# Nanobody substitutions against a Halorussus DUF7344 protein

The target is a DUF7344 domain-containing protein from Halorussus.

Target sequence: MTPRHSPESDGPERGRSAEVDATFAVLSAAERRHALYYLRERESATLDELATVVAGWLRAREDEAGVATPEDRERVRAELHHVHLPRLAAAGIVCYDLDSGEVTLRALPAFLDATIERSLATDRERGGGSRDAPGD

Starting nanobody, numbered sequentially along the chain: EVQLVESGGGLVQPGGSLRLSCTASGMSGVIYSMGWYRQAPGNQRELAATIELFGRINYADSVKGRFTISRDKNTVYLQMNSLKPEDTAVYYCHLGLWDDNVIKHSYWGQGTQVTVSS

Predicted complex (target, then binder):
């Protein structure tokens, strides 16, 4: 009697793989990483604060011709509002209150928390923006 | 109204230590840098140490290995060890802020005297 294959793939192993995939999907955008770095220190921030952080940090690099502008901030704000914060909220990582614009960090799963620490060390050590600066 | 509250200076013998602190409040916007610049009599104000938003640290060559900067939210600390007479200066807390239009603003504390003398 040979075992069936379907049951072997369903257990806790699949749940852990999905958590890992979700973690890397969350952290695949520099905007989401830097929002999370800020929230880990501050616990909460407004959408406007996060837009300033992301626009300022990712656009105001030494070697970039483009100093962050009000237009860059508004574009980043729209991206955070329509794409990034909803994604973090759906993952249970933040609470995003649309009425007040307040974003609050929720308790982070251990794997995500450790991965954020590692990504921060890399982003900070390599000059964050200059290594990740768009060759794009 | 941005306010910077400084403490920790004083008179110390060569080889001694001091710890400066500076707490920022009343900001509208995002702090991108905090730290200290120093000015000895007759000289230009110069960088001593700064720490950026996500932890990148800059030291003047003359203080590297002797000074350690750290930050906890809106408070920045400068541990100054192995102090030398040439470290004698007024130390000004500096706050770099992005406003809501991502325009940079500088704010300065009133200054804290550090005197290293035998």

Every structure and binding outcome described here is a computed prediction, not a measurement.

## CDR3 and CDR2 around target Arg73 and Arg124

The first variant makes Gly96→Ser and Val102→Leu in the binder's CDR3. Gly96 has no lasting contact, while Val102 rests against target Ala68 and Arg73. The pair is predicted to be helpful, and this variant replaces the starting design as the reference. Leu102 keeps those partners and reaches target Thr52 and Ala55, whereas Ser96 finds none. The longer hydrophobic side chain probably covers this patch of small residues better, although it is not tested alone.

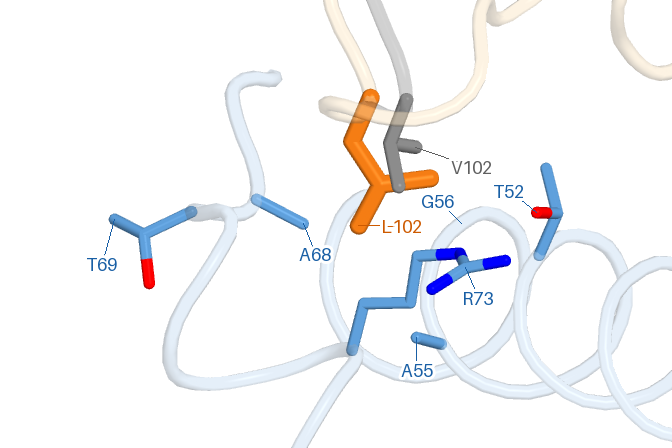
Val102→Leu near target Thr52, Ala55, Ala68 and Arg73, with the old side chain gray, the new one orange and target residues blue. These views use one predicted model apiece and draw its polar contacts as dashes; the text counts only contacts that most of the models share.

The next variant combines Arg56→Lys in CDR2 with Asp100→Asn in CDR3. Arg56 hydrogen-bonds to the backbone of target Arg124 and Gly127, and the backbone of Asp100 bonds to target Arg73. The changes are predicted to be harmless but bring no gain, so the reference stands. Lys56 still lies against target Arg124 without the hydrogen bonds, and Asn100 keeps the backbone bond. Neither the arginine's bonds nor the aspartate's charge appears essential.

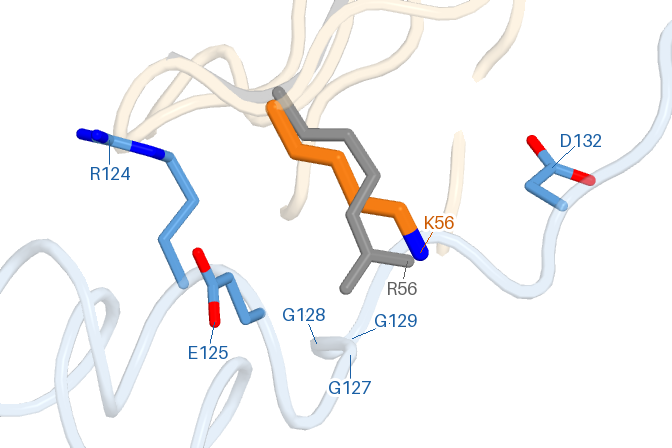
Arg56→Lys beside target Arg124, Gly127 and Gly128.

Tyr32→Leu, Arg56→Ser, Trp98→Lys and Lys104→Arg span all three binding loops. On the target, Tyr32 touches Ser130, Arg56 holds the Arg124 region, Trp98 covers Thr52, Gly56 and Trp57, and Lys104 grazes Gly66. The calculation strongly disfavors this variant and cannot place it reliably. Exchanging the broad indole of Trp98 for a charged chain on a largely nonpolar surface is one plausible cause.

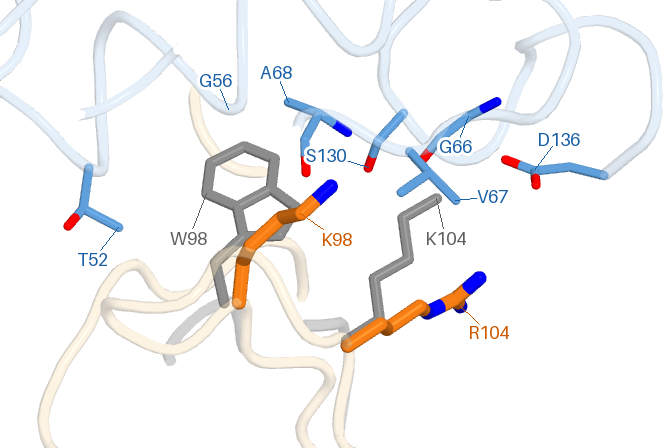
Trp98→Lys and Lys104→Arg laid onto the earlier pose, near target Thr52, Gly56 and Gly66.

Glu52→Tyr, Leu53→Arg, Phe54→Ser and Arg56→Glu all fall in CDR2. Glu52 only brushes the target, Leu53 meets target Tyr38 and Trp57, and Arg56 lies along target Arg124. Phe54 sits among target His34, Tyr37, Tyr38, Trp57 and Leu120. The set is predicted to be severely damaging, and no dependable complex emerges. Putting charged and small polar side chains at positions 53 and 54 probably leaves this aromatic pocket without a hydrophobic partner.

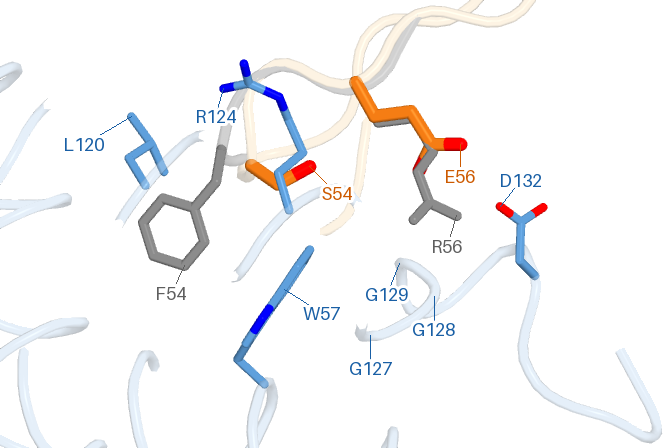
Phe54→Ser and Arg56→Glu laid onto the earlier pose, near target Trp57, Leu120 and Arg124.

## CDR1 and the target's C-terminal tail

Tyr32→Lys and Ser33→Ala in CDR1 are combined with Ile57→Thr and Asp100→Asn. Tyr32 touches target Ser130, the backbone of Asp100 bonds to target Arg73, and Ser33 and Ile57 have no consistent partner. The variant is predicted to bind more tightly and becomes the reference, carrying all four substitutions forward. Lys32 forms a salt bridge with target Asp132, which also touches Ala33 and accepts a hydrogen bond from binder Ser96. Thr57 makes no contact, and Asn100 retains the backbone bond. Engaging the acidic tail is a likely source of the gain, though no single substitution can be credited.

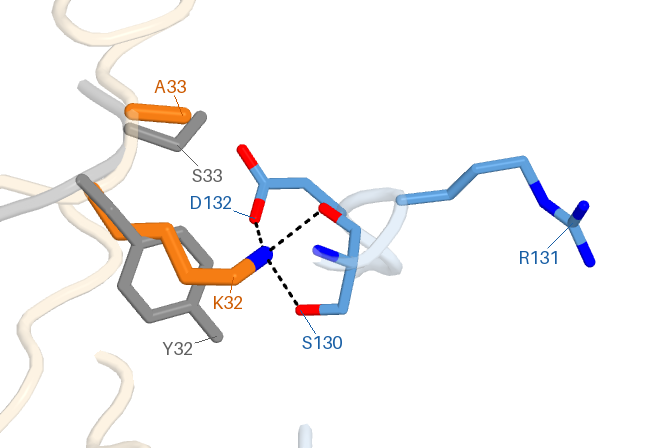
Tyr32→Lys and Ser33→Ala beside target Ser130, Arg131 and Asp132.

Ala33→Phe and Ser106→Met enlarge two binder residues near the tail, where Ala33 touches target Asp132 and Ser106 skims target Gly135. The calculation is essentially indifferent, and the reference is retained. Both new side chains only graze the tail, while binder Lys104 gains a salt bridge to target Asp132. This probably flexible segment seems to accommodate bulk without rewarding it.

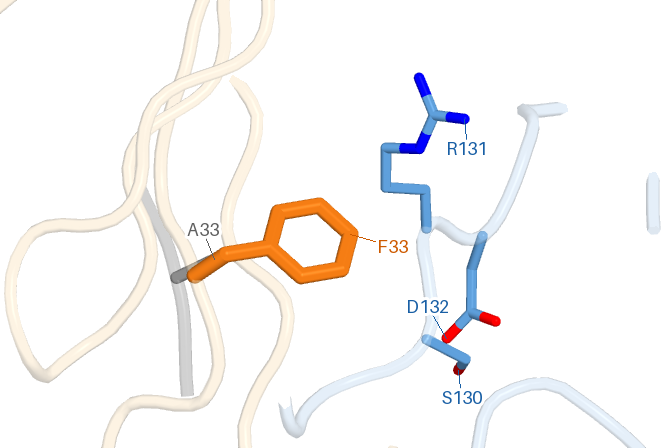
Ala33→Phe beside target Ser130, Arg131 and Asp132.

## The aromatic pocket and the flanking loops

Lys32→Asn and Phe54→Ile alter the residue that pairs with target Asp132 and the one that occupies the aromatic pocket. Together they are predicted to be highly harmful, leaving the binder's position uncertain. Isoleucine is hydrophobic, but its short, branched shape may be a poor substitute for a flat ring. The simultaneous loss of the salt bridge could also contribute.

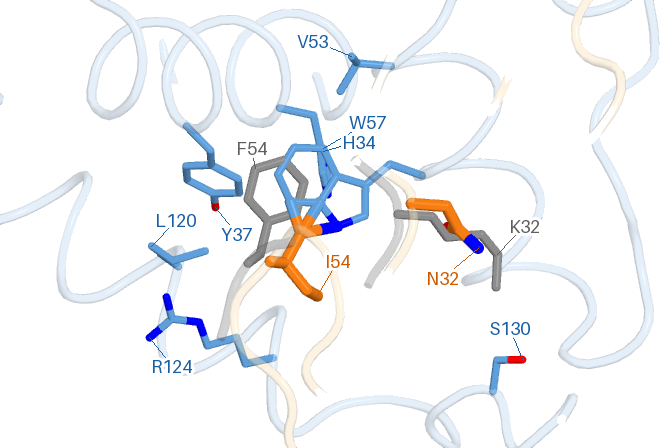
Phe54→Ile and Lys32→Asn with target His34, Tyr37, Trp57, Leu120 and Ser130.

Another variant carries Phe54→His, Gly55→Ile, Asn100→Arg and Ser106→His. Phe54 fills the pocket, Asn100 bonds through its backbone to target Arg73, and Gly55 and Ser106 lightly touch target Arg124 and Gly135, respectively. It is predicted to bind far more weakly, and in a different orientation. Neither histidine holds a contact, Ile55 meets target Glu49, and Arg100 bonds to the backbone of target Ala60, Arg61 and Gly127. A smaller, more polar ring next to a bulky residue 55 may be unable to anchor CDR2.

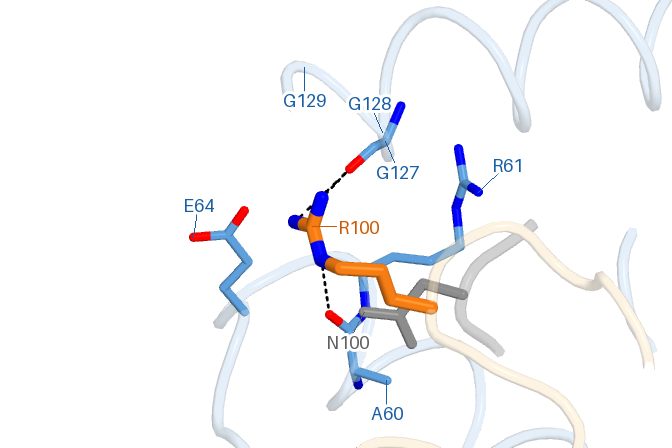
Asn100→Arg, with the old binder laid onto the new pose, near target Ala60, Arg61, Glu64 and Gly127.

Ile31→Pro, Lys32→Asn and Ala33→Ser alter CDR1, and Asn100→Pro alters CDR3. Ile31 is in marginal contact with target Arg42, Lys32 and Ala33 engage target Asp132, and Asn100 bonds to target Arg73. The combination is heavily disfavored by the calculation, which yields no trustworthy arrangement. Proline restricts the backbone and lacks an amide hydrogen, so it could distort either loop.

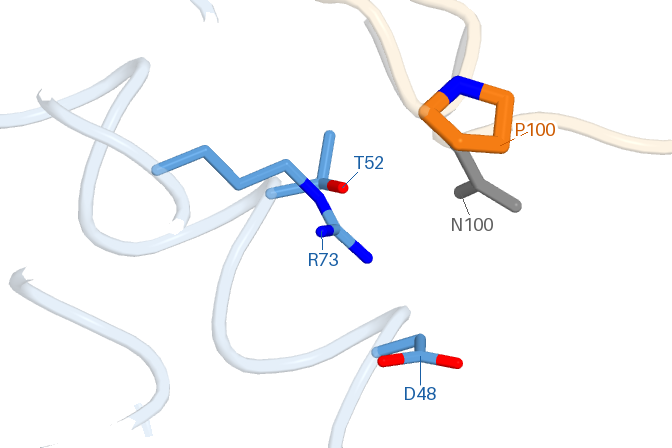
Asn100→Pro near target Asp48, Thr52 and Arg73.

## Charge near target Asp132

Lys32→Asn next appears with Asn101→Asp, Lys104→Ile and Ser106→Asp. Apart from the Lys32 salt bridge, these positions touch little: Asn101 skims target Pro70, Ser106 skims target Gly135, and Lys104 has no regular partner. The predicted effect is very damaging. Asp101 still brushes target Pro70, and the other new residues hold no contact. Removing two lysines and adding two aspartates makes the binder more negative, which may repel the tail bearing target Asp132 and Asp136.

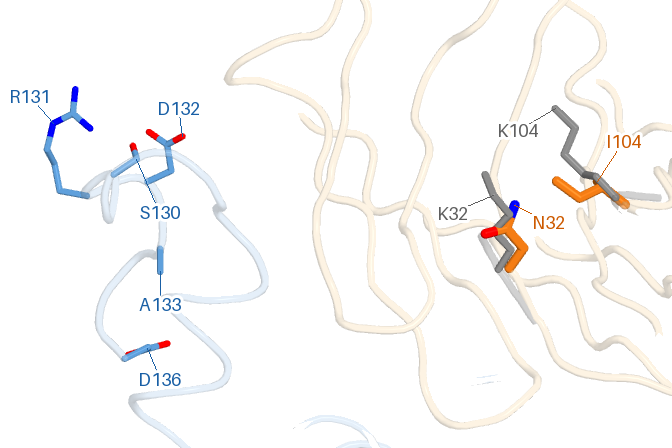
Lys32→Asn and Lys104→Ile near target Arg131, Asp132 and Asp136.

Lys32→Ile, Arg56→Lys, Lys104→Glu and Ser106→Asp affect the same salt bridge, the contact of Arg56 with target Arg124, and two peripheral CDR3 positions. Binding is predicted to be much weaker. Lys56 preserves its contact, but Ile32, Glu104 and Asp106 make none. Because Arg56→Lys was tolerated earlier, the shift toward negative charge near the tail is the likelier explanation.

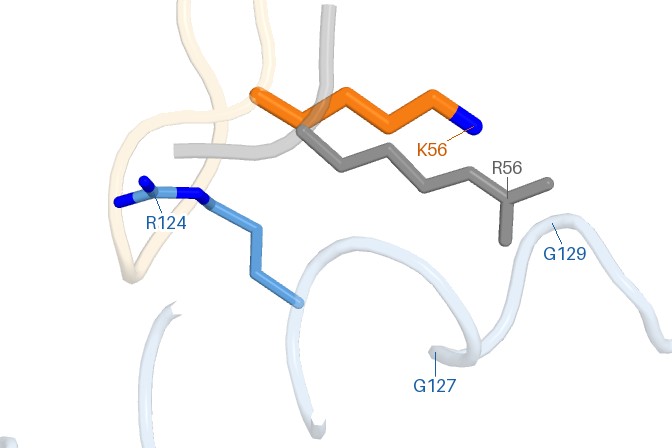
Arg56→Lys beside target Arg124, Gly127 and Gly129.

## The Leu102 patch and the CDR2 turn

Leu53→Ser and Phe54→Leu in CDR2 accompany Asp99→Tyr and Leu102→Gly in CDR3. Leu53 and Phe54 share target Tyr38, Val53 and Trp57, Asp99 grazes target Thr52, and Leu102 covers the patch from target Thr52 to Arg73. The variant is predicted to be harmful, and the binder shifts. Leu54 stays against target Tyr37, Trp57 and Leu120 but loses His34, Tyr38 and Val53, while Ser53 and Gly102 contribute almost nothing. Tyr99 reaches target Thr52, Pro70 and Arg73, apparently too little to offset the hydrophobic contact lost in both loops.

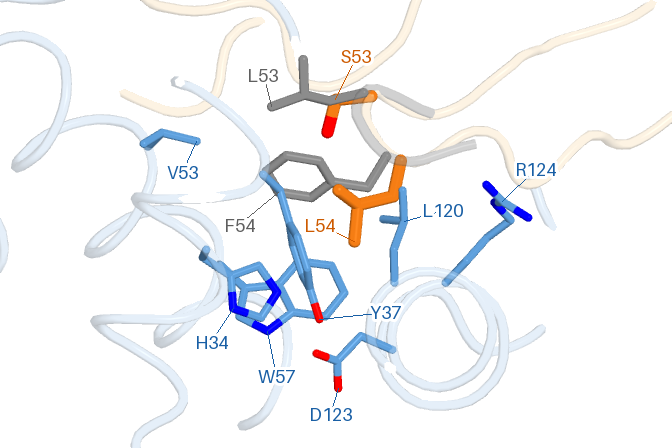
Phe54→Leu and Leu53→Ser near target His34, Tyr37, Val53, Trp57 and Leu120.

Lys32→Tyr and Ser96→Gly replace both residues that bond to target Asp132, while Asn100→Ser and Leu102→Asn alter two that contact target Arg73. This variant is predicted to bind more weakly. Tyr32 and Gly96 do not engage the tail, although Ser100 keeps the backbone bond. Asn102 bonds to the backbone of target Thr52 but gives up target Ala55 and Arg73, and binder Glu52 and Leu53 part from target Trp57. A looser hold on the tail and poorer nonpolar coverage may both matter.

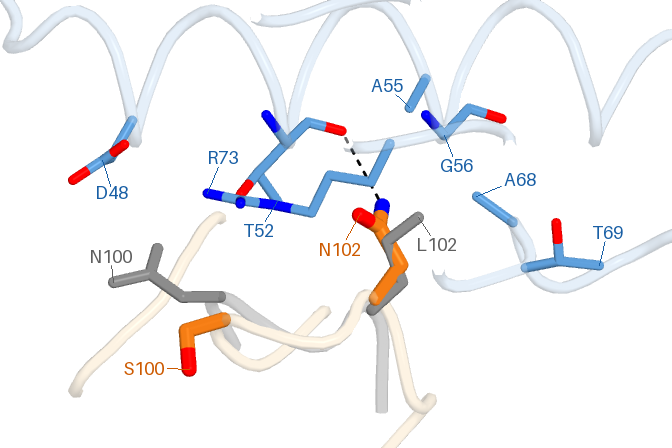
Leu102→Asn and Asn100→Ser near target Thr52, Ala55, Ala68 and Arg73.

Ile31→Thr, Gly55→Lys, Ser96→Arg and Leu102→Tyr come next. Ile31 and Gly55 skim target Arg42 and Arg124, respectively, Ser96 bonds to target Asp132, and Leu102 occupies its patch. The calculation disfavors the set by a wide margin. Tyr102 makes broad contact, including hydrogen bonds to the backbone of target Thr52 and Gly56, but Thr31, Lys55 and Arg96 engage little. Binder Asn100 loses its bond to target Arg73, and binder Glu52 and Leu53 leave target Trp57. The larger side chains may displace the loops, outweighing the added contacts.

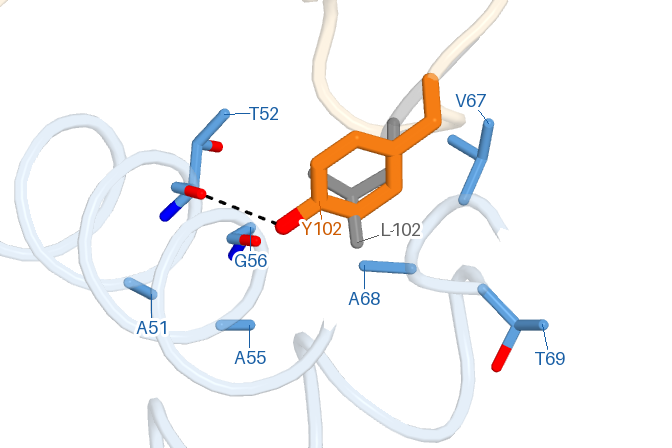
Leu102→Tyr among target Thr52, Ala55, Gly56, Val67 and Ala68.

Phe54→Trp and Gly55→Glu change the pocket residue and its neighbor, which lightly touches target Arg124. The pair is predicted to be strongly damaging. Trp54 retains most pocket contacts and the backbone bond to target Arg124 but loses target Tyr38, and Glu55 forms no salt bridge. Binder Glu52 and Leu53 again withdraw from target Trp57. The indole may be too large, or the turn may need a backbone conformation that only glycine adopts readily.

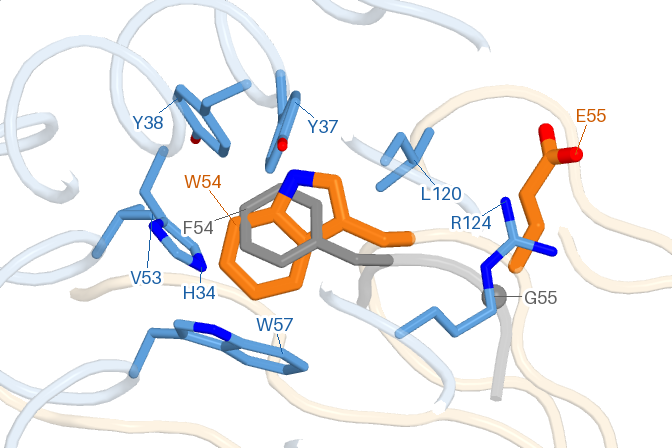
Phe54→Trp and Gly55→Glu near target His34, Tyr38, Trp57, Leu120 and Arg124.

## Contacts of CDR1 and CDR3

Lys32→Asn and Ala33→Ser, both facing target Asp132, are combined with Trp98→Tyr over target Gly56 and Asn100→Pro at the bond to target Arg73. The variant is predicted to be very harmful, with no credible binding geometry. A smaller ring at position 98 and a constrained CDR3 backbone are possible causes. The other three substitutions also occurred together in an earlier disfavored variant, so this says little about Tyr98 itself.

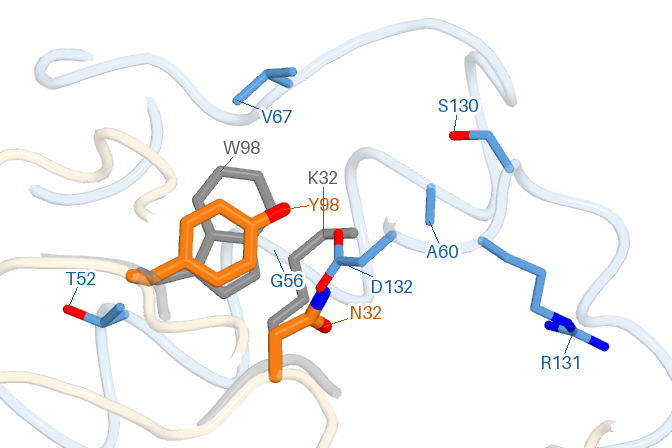
Trp98→Tyr and Lys32→Asn near target Gly56, Val67 and Asp132.

Lys32→Tyr and Ala33→Lys change only the two CDR1 residues touching target Asp132. The exchange is predicted to be tolerated, with no real change, and the reference is kept. Neither new residue holds a contact, while binder Trp98 regains target Thr52 and the backbone of binder Lys73 bonds to target Glu41. The Lys32 salt bridge therefore appears dispensable here, perhaps because the loop keeps its positive charge or because the other contacts compensate.

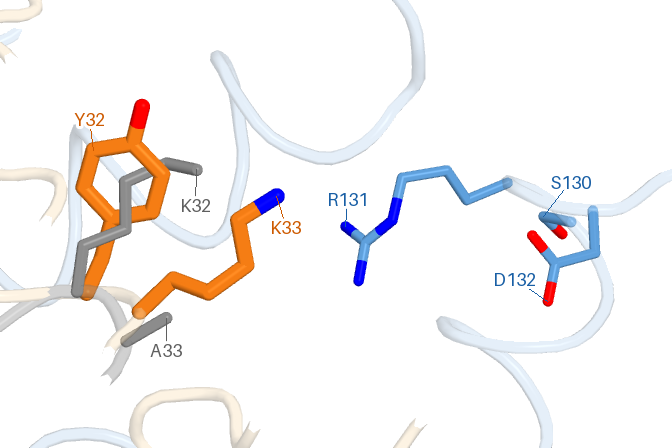
Lys32→Tyr and Ala33→Lys beside target Ser130, Arg131 and Asp132.

Lys32→Gln, Gly55→Thr, Asp99→Glu and Asn100→Arg involve the contacts with target Asp132, Arg124, Thr52 and Arg73, respectively, the middle two being faint. Much weaker binding is predicted. Gln32 has no partner, and Thr55 and Glu99 remain peripheral. Arg100 forms a salt bridge with target Asp48 but sits close to the like-charged target Arg73, and the backbone bond is gone. That repulsion may contribute, as may a disturbed CDR2 turn, since binder Glu52 and Leu53 lose target Trp57.

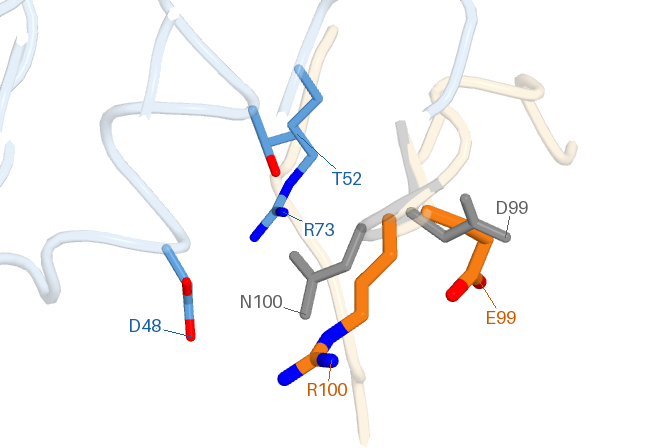
Asn100→Arg and Asp99→Glu near target Asp48, Thr52 and Arg73.

## The resulting interface

The best design is the fifth variant, carrying Tyr32→Lys, Ser33→Ala, Ile57→Thr, Gly96→Ser, Asp100→Asn and Val102→Leu. It is predicted to bind far more tightly than the starting nanobody, and its interface is modelled with confidence.

Final sequence: EVQLVESGGGLVQPGGSLRLSCTASGMSGVIKAMGWYRQAPGNQRELAATIELFGRTNYADSVKGRFTISRDKNTVYLQMNSLKPEDTAVYYCHLSLWDNNLIKHSYWGQGTQVTVSS

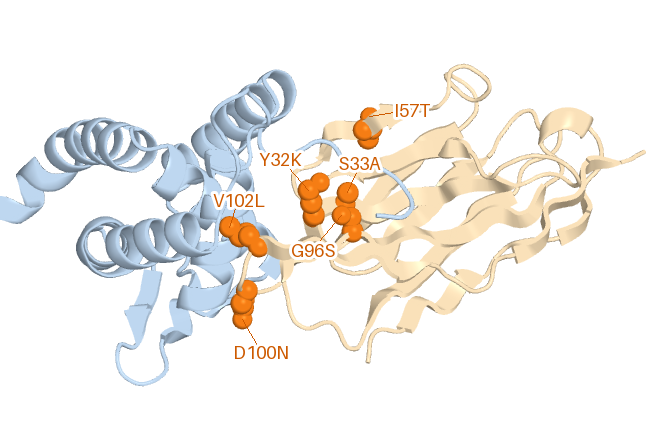
The final complex, with the target pale blue, the binder pale orange and side chains that differ from the start as orange spheres.

The predictions favor a hydrophobic CDR2 anchor, with Phe54 in the pocket formed by target His34, Tyr37, Tyr38, Val53, Trp57 and Leu120, Leu53 alongside, and glycine at position 55. Every variant altering one of these three is disfavored, although none changes a single residue alone. Binder position 56 accepts arginine or lysine against target Arg124.

In CDR3, they favor Trp98 over target Gly56 and a medium-sized hydrophobic side chain, leucine, at position 102. Position 100 accepts asparagine or aspartate, with its backbone bonded to target Arg73. The binder's framework adds Arg71 and Asn74, paired with target Glu41 and Arg42, and Tyr37 and Trp108 against target Pro134, none of which is varied.

Near target Asp132, the predictions favor Ser96 and a lysine at binder position 32 or 33, without requiring a specific salt bridge. They weigh against designs that add negative charge near the tail, introduce proline into CDR1 or CDR3, place arginine at position 100, or trade the hydrophobic anchors for polar side chains.